# A nanobody against an archaeal DsrE family protein

A histidine near the end of a helix marks the site on this target, a DsrE family protein from Archaea. The starting nanobody rests a CDR2 phenylalanine and a CDR3 tyrosine against it.

Target sequence: MLMASRVLVIVATGDREKALAGLMYAKNASKYGWVEDVKLILFGPSERLAAEDEEVGGRVRELSHLHPYACKAVSDRYETSERLRELGVEVEYVGSIVSRFIKEGYTPLVW

Starting nanobody: QVQLVESGGGPVEAGGSLRLSCAASGRTSDIFAMAWFRQAPGKEREFLSVLFWSSGYTSIADSVKGRFTMSRDPAKITVYLQMNGLKPEDTAVYYCAANTNPYGSRYNGEKYYNDWGQGTQVTVSS

Predicted starting complex, target first:
Amino acid sequence: MLMASRVLVIVATGDREKALAGLMYAKNASKYGWVEDVKLILFGPSERLAAEDEEVGGRVRELSHLHPYACKAVSDRYETSERLRELGVEVEYVGSIVSRFIKEGYTPLVW
Amino acid sequence: QVQLVESGGGPVEAGGSLRLSCAASGRTSDIFAMAWFRQAPGKEREFLSVLFWSSGYTSIADSVKGRFTMSRDPAKITVYLQMNGLKPEDTAVYYCAANTNPYGSRYNGEKYYNDWGQGTQVTVSS
Repeated sequence: MLMASRVLVIVATGDREKALAGLMYAKNASKYGWVEDVKLILFGPSERLAAEDEEVGGRVRELSHLHPYACKAVSDRYETSERLRELGVEVEYVGSIVSRFIKEGYTPLVW
Repeated sequence: QVQLVESGGGPVEAGGSLRLSCAASGRTSDIFAMAWFRQAPGKEREFLSVLFWSSGYTSIADSVKGRFTMSRDPAKITVYLQMNGLKPEDTAVYYCAANTNPYGSRYNGEKYYNDWGQGTQVTVSS
């Protein structure tokens, strides 16, 4: 069976350990080529976590090559947009972006 | 489209150092990543380093890790390659490249870069 696989990692949790686990999966899956492509979205409490926690934020910055997104509606509410952009995260309304990735064959994994 | 101009190459003795510069102009707001490659005579172009513009995060190829570092000046829209401990095998034409339409997740191959500079020659003598 040929693996033509693309993964969309959505980190939505406010739980620090769960967020770090999701970011570790995204890092390793990309680094070792476990799948054809990996994309990353921060959506919900994880946006504030990435902006405020140095370890979580550092892991996100290391994933700049995945072109990560965060939801503008959430980041505006938490006032985290500027910090997230400094971490390499594009701040946009992500609902259509998630749908586009799914239509392009990305399997969503949610943490 | 982004125009890239490399500078800073030239002759250098083994053990020496050089800093290459690459100034970007044109539609620079589109830059997602900038990278350094090199090509020695008769060899394929080799990835050296990438910098992701928004975060400033860099990744360095294992073959030059510890000797080469990449950095940027955001005000000048310029990236640098600091090369220390130069060896004769570092002799090559060094190229700057830019990605303005991100796709994929590795960025360590020339296929990811849509704008290229003309190159600058580095010649390391023994």

All structures here are computed, so every effect on binding is a prediction rather than a measurement. Numbering runs sequentially along each chain, with no antibody scheme. Each mutant is built on and compared with the reference, the best design so far, and its changes are dropped unless it becomes the new reference.

## The His65 helix and the Asp37 strand

The first mutant is F52Y/S55D/Y57K, all in CDR2. Phe52 lies against the target's Ser64 and His65, and Tyr57 against its Arg61 and Glu62. Ser55 hydrogen-bonds to target Ser64 and, through its backbone, to Arg61, while also touching Leu87. Predicted affinity decreases sharply. No reliable binding pose emerges, and the effects of the added hydroxyl and the new charges cannot be separated.

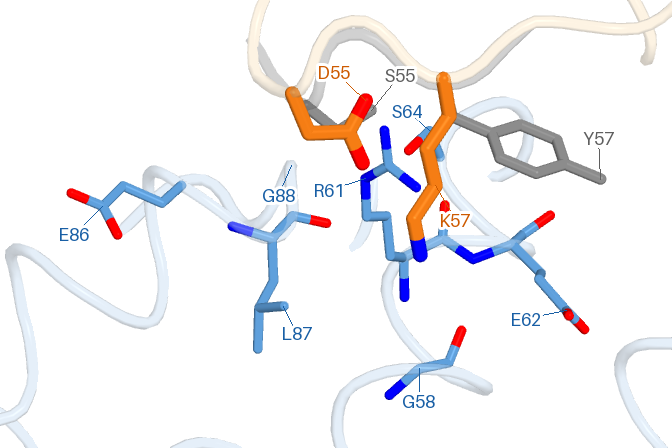
S55D and Y57K are overlaid on the reference pose near target Arg61, Glu62 and Ser64, with old side chains gray, new ones orange and target residues blue. Here and below, any dashes link polar atoms that lie close in one sampled model; some don't hold up in repeat predictions, and the text doesn't count them.

F52L changes only the ring that meets target Ser64 and His65. This is expected to hurt badly, and the nanobody can no longer be placed with confidence. Leucine is still hydrophobic, so what is missing may be a flat aromatic face against the histidine.

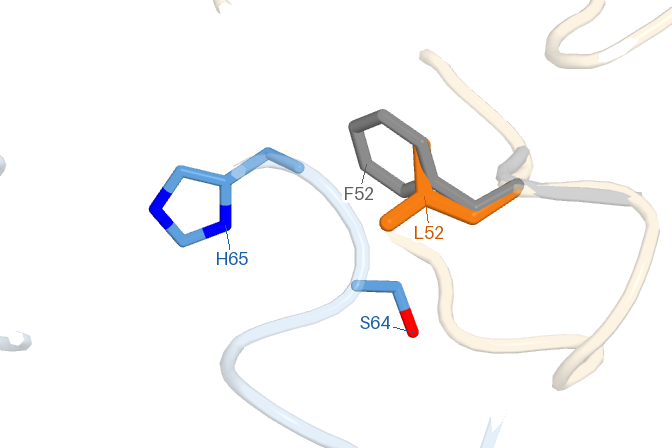
F52L is overlaid on the reference pose beside target Ser64 and His65.

In CDR3, S105M replaces a serine that hydrogen-bonds to the target's Asp37. The modelled interface deteriorates severely, leaving no dependable pose. Methionine has no hydroxyl to offer and is probably too long for the space.

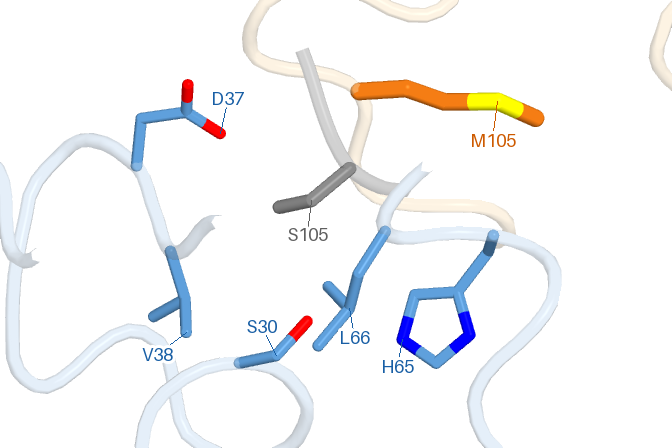
S105M is shown with target Ser30, Asp37, Val38 and His65.

S55Q puts a longer polar side chain where serine contacts target Arg61, Ser64 and Leu87. It is expected to reduce affinity greatly. The binding mode becomes uncertain, but a plausible cost is an amide that cannot reproduce serine's short-range hydrogen bond and finds no other partner.

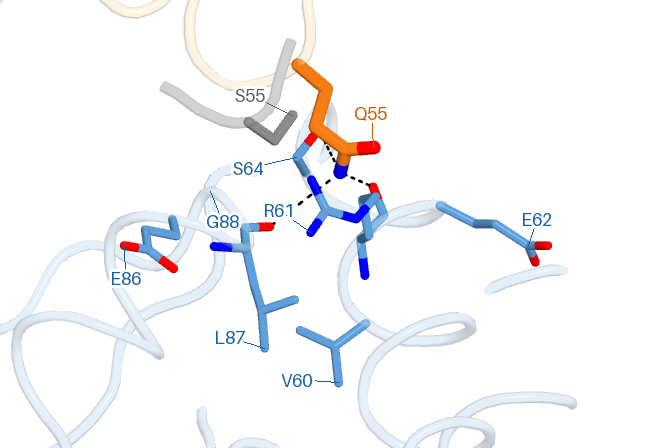
S55Q appears among target Arg61, Ser64 and Leu87.

Y57V removes the nanobody's ring from target Arg61 and Glu62. Predicted affinity again decreases steeply, with no settled pose. Valine presumably cannot cover those long side chains as tyrosine does.

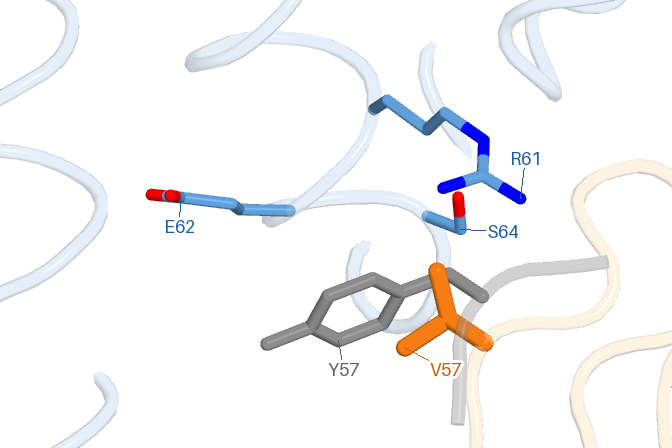
Y57V faces target Arg61, Glu62 and Ser64.

## From the Gly88 loop across to Ser30

S54R/R106G/G109L spans CDR2 and CDR3. Ser54 hydrogen-bonds to the backbone of target Arg85, Arg106 only grazes target Ser30, Lys31 and Gly33, and Gly109 has no lasting contact. The modelled interface improves, and this mutant becomes the reference.

Arg54 now lies against target Gly88 and Glu90, forming a salt bridge with the glutamate, while Gly106 and Leu109 make no persistent contact. The nanobody's Tyr103 gains hydrogen bonds to target Arg6 and Glu36, although Ser55 leaves target Leu87 and Gly104 loses its backbone bond to target Lys39. Either the salt bridge or a CDR3 freed to settle differently could explain the gain.

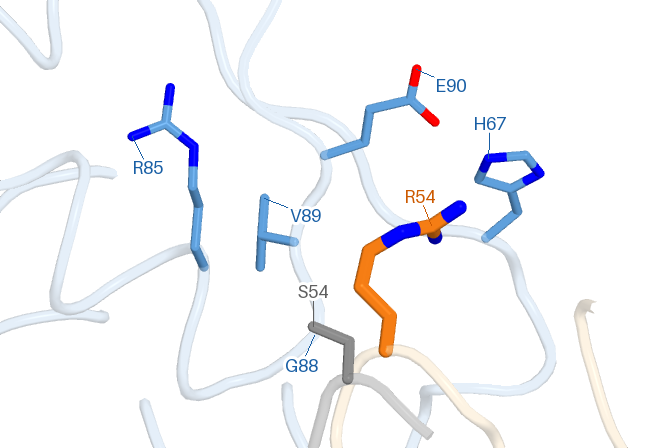
S54R is shown with target Arg85, Gly88 and Glu90.

S105G removes a side chain that now touches target Ser30 and hydrogen-bonds to its backbone. The change is expected to hurt greatly, and no convincing complex forms. Losing the hydroxyl while making the loop more flexible probably unseats this part of CDR3.

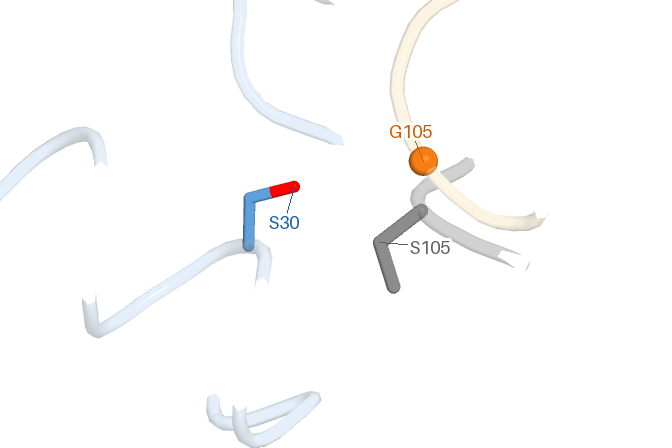
S105G sits beside target Ser30.

F32L/G56K alters the CDR1 phenylalanine resting on target His65 and His67, along with a CDR2 glycine that skims target Arg61. There is a large decrease in predicted affinity, and the pose is unresolved. The lost ring may be responsible, or a lysine placed near a positively charged arginine.

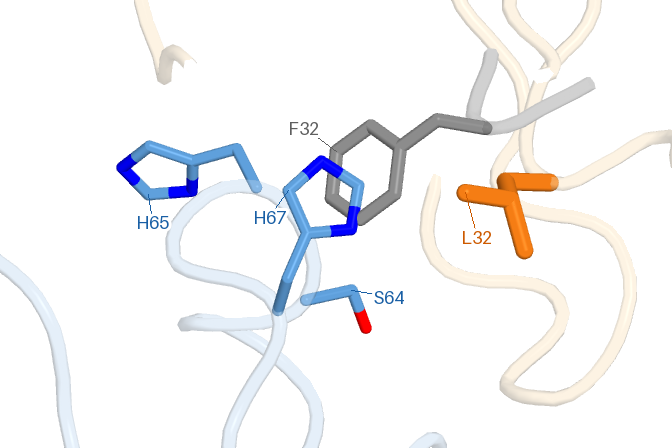
F32L is drawn with target Ser64, His65 and His67.

In Y57V/G104L/Y112H, the original Tyr57 covers target Arg61 and Glu62, the Gly104 backbone bonds to target Asp37, and Tyr112 brushes target His65. The modelled interface deteriorates drastically, with no trustworthy pose. Y57V was already very costly alone, so this says little about the other changes.

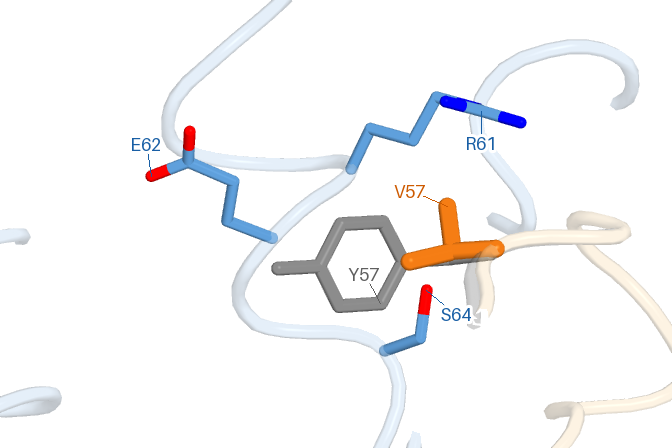
Y57V is superimposed on the reference pose near target Arg61 and Glu62.

S105T adds a methyl group to the serine held against target Ser30. This is expected to enhance affinity, and the mutant is the new reference. Thr105 keeps the hydrogen bond to the Ser30 backbone and also reaches target Asp37. It seems to fill a little more space while preserving the hydroxyl that methionine and glycine lack.

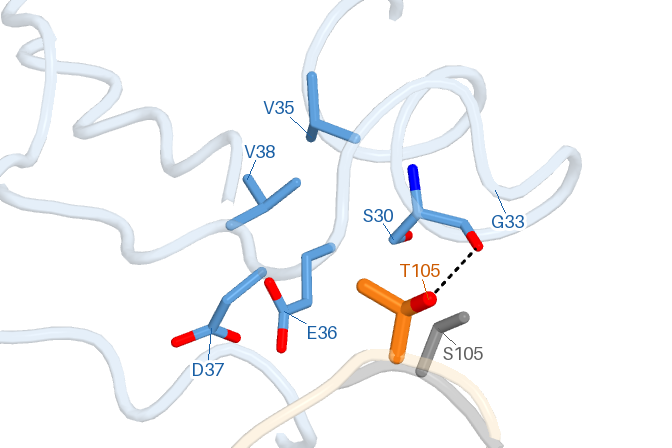
S105T lies among target Ser30, Val35, Glu36 and Asp37.

## The charged patch at Arg6, Glu36 and Asp37

R54L/Y57T/Y103I replaces the arginine paired with target Glu90 and the tyrosine lying on target Arg61 and Glu62. It also replaces Tyr103, which covers target Arg6, Glu36 and Asp37 and hydrogen-bonds to Arg6 and Glu36. Together they are expected to reduce affinity severely. No clear pose survives, and since each change removes an interacting group, any could contribute.

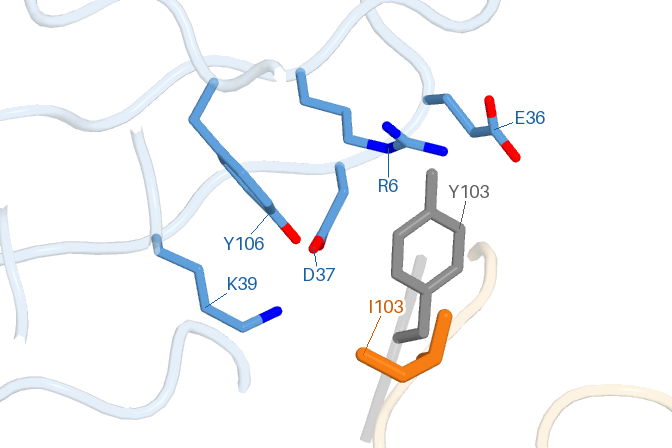
Y103I is overlaid on the reference pose near target Arg6, Glu36 and Asp37.

Y103K alone puts a positive charge in place of the ring on that partly acidic patch. Predicted affinity decreases markedly. Lys103 finds no stable partner, Gly104 loses its bond to target Asp37, and Thr105 trades target Ser30 for Leu66. The tyrosine appears to hold its neighbours in register as well as making its own contacts.

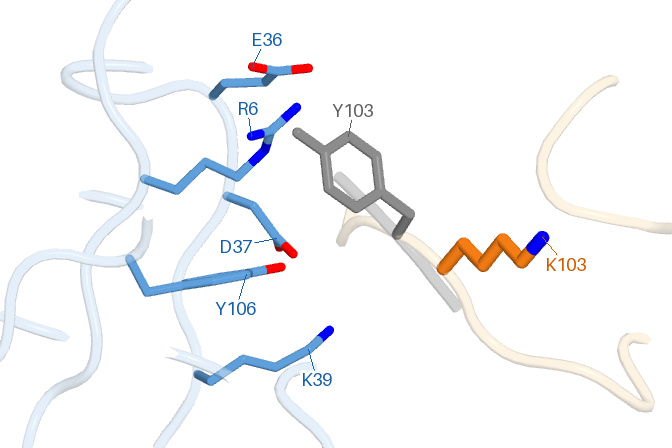
Y103K is shown with target Arg6, Glu36, Asp37 and Lys39.

Y103R offers the same patch a flat guanidinium group instead of the tyrosine ring. This too is expected to hurt badly. Arg103 fails to engage, the bonds from Gly104 to target Asp37 and from Thr105 to target Ser30 disappear, and Thr105 picks up target His65 and Leu66. The target's nearby Arg6 and Lys39 may make the patch less welcoming to a cation than its carboxylates suggest.

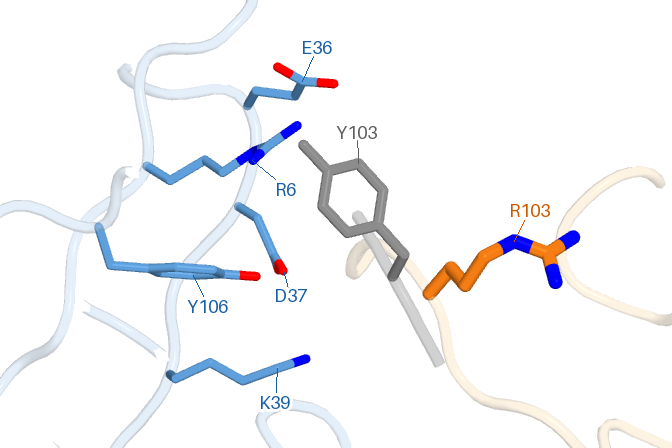
Y103R appears beside target Arg6, Glu36, Asp37 and Lys39.

## Ser64 and the stretch from Ser30 to Val38

S55L gives up the serine that hydrogen-bonds to target Arg61 and Ser64. Predicted affinity increases, and the change is carried into the reference. Leu55 itself only brushes target Ser64 and Gly88, so the benefit looks indirect. Arg54 gains hydrogen bonds to the backbones of those same residues, and Thr105 bonds to the backbone of target Val35. These apparently outweigh the lost packing of Phe32, Phe52 and Arg54 against the target's His67, Ser64 and Glu90, respectively.

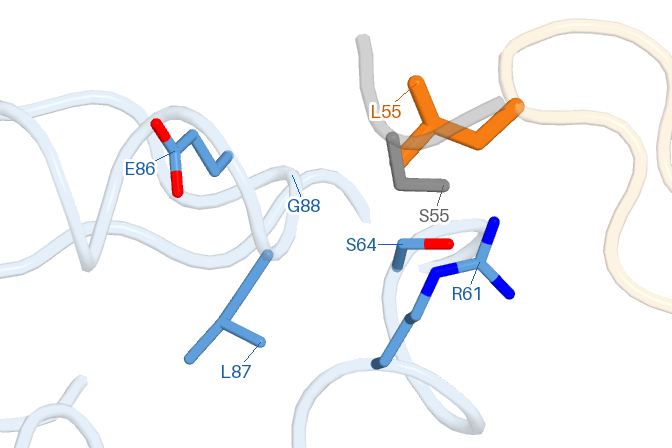
S55L is drawn with target Arg61, Ser64 and Gly88.

G104F adds a ring to the glycine whose backbone bonds to target Asp37. The modelled interface deteriorates substantially. Phe104 makes only glancing contact with target Glu36, and the neighbouring Tyr103 loses its hydrogen bonds to target Arg6 and Glu36. The loop probably runs too close to the surface to accept such bulk.

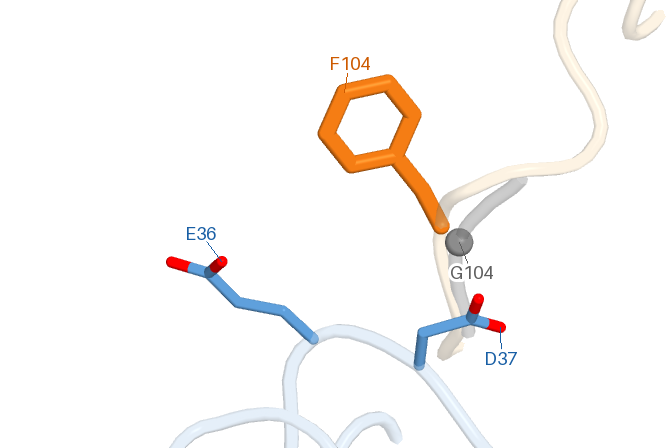
G104F sits next to target Glu36 and Asp37.

T105Y enlarges a threonine now nestled among target Ser30, Asp37 and Val38, with hydrogen bonds to the main chain of Val35 and Glu36. It is expected to reduce affinity sharply, and the complex has no well-defined arrangement. Tyrosine retains a hydroxyl, but on a ring that is likely far too large for this niche.

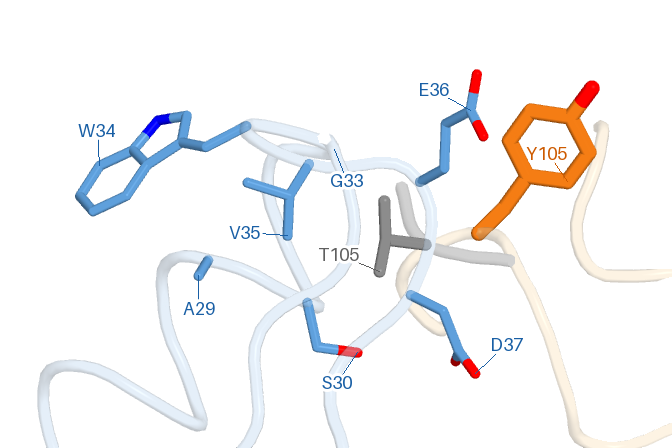
T105Y is shown among target Ser30, Val35, Glu36 and Asp37.

G106L changes a glycine that by now makes a main-chain hydrogen bond with the backbone of target Ser30. Predicted affinity decreases heavily, with no credible pose. The starting design accommodated arginine here, but the loop's present fit may need glycine's small size or backbone freedom.

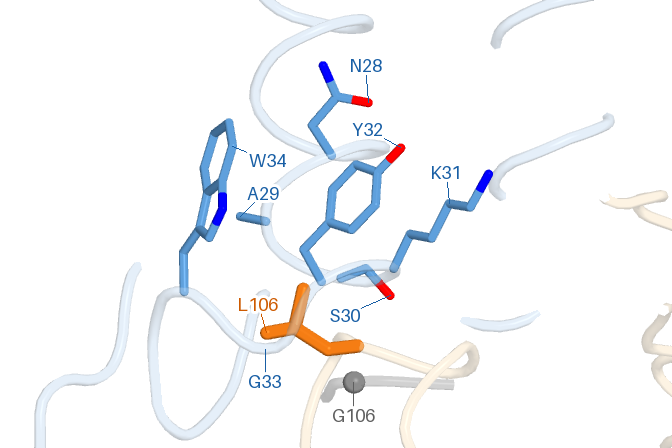
G106L is overlaid on the reference pose near target Ser30, Lys31 and Gly33.

L55M/K111S replaces the leucine loosely touching target Ser64 and Gly88, plus a CDR3 lysine with no regular target contact. The pair is expected to help, and this mutant becomes the reference. Met55 packs against both target residues, while Ser111 stays out of contact. An unbranched, flexible side chain may fit this surface better, though removing the lysine could also contribute.

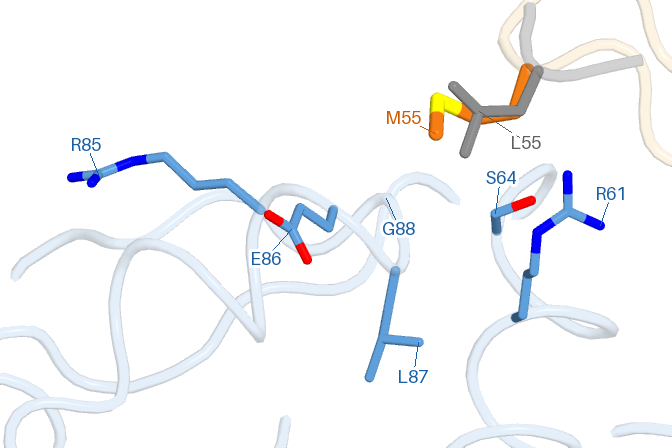
L55M lies near target Ser64, Leu87 and Gly88.

## The aromatic contacts at His65 and Glu36

F52I/Y103F replaces the ring on target His65 and removes the hydroxyl from the tyrosine bonded to target Arg6 and Glu36. The modelled interface deteriorates greatly. Ile52 still touches His65 and Phe103 still covers the charged patch, but the tyrosine's hydrogen bonds are gone and Arg54 slips off target His67. Packing alone seems insufficient, although the earlier F52L result cautions against blaming only the hydroxyl.

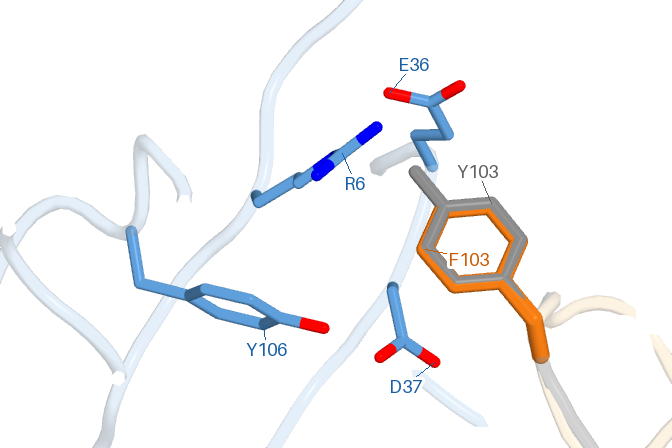
Y103F is shown with target Arg6, Glu36 and Asp37.

## What this surface wants from a binder

The best design carries S54R/S55M/S105T/R106G/G109L/K111S. Its interface is confidently modelled, and it is expected to bind far better than the starting nanobody.

Final sequence: QVQLVESGGGPVEAGGSLRLSCAASGRTSDIFAMAWFRQAPGKEREFLSVLFWRMGYTSIADSVKGRFTMSRDPAKITVYLQMNGLKPEDTAVYYCAANTNPYGTGYNLESYYNDWGQGTQVTVSS

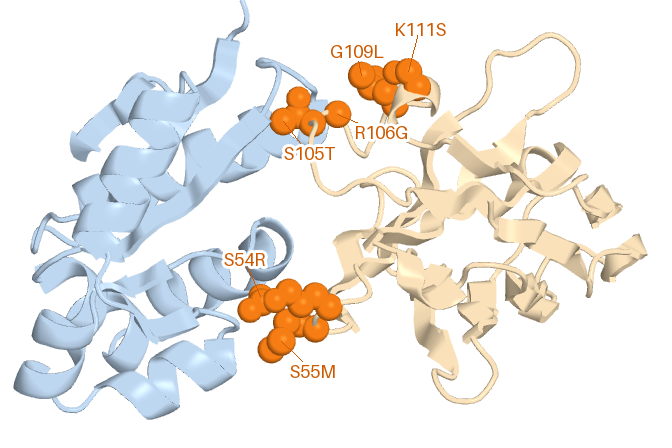
The final complex shows the target in pale blue and the nanobody in pale orange, with side chains that differ from the start as orange spheres.

In CDR3, the predictions favor a loop lying close along the target's backbone. That means tyrosine at 103 against target Arg6, Glu36 and Asp37, followed by glycine at 104, a small hydroxyl-bearing residue at 105, preferably threonine, and glycine at 106. The nanobody's Tyr107 and Asn108 continue the main-chain bonding to target Lys31, though neither is varied here.

In CDR2, they favor aromatic rings at 52 and 57, against target His65 and Glu62. With arginine at 54 reaching the backbone of target Ser64 and Gly88, they prefer a hydrophobic residue at 55, methionine in the best design. Support for Arg54, and for keeping the CDR1 Phe32 on target His65, comes only from combined changes.

The predictions argue against trading the interface rings for aliphatic side chains, putting a positive charge at 103, stripping the hydroxyl from 105, or placing large side chains at binder positions 104 to 106.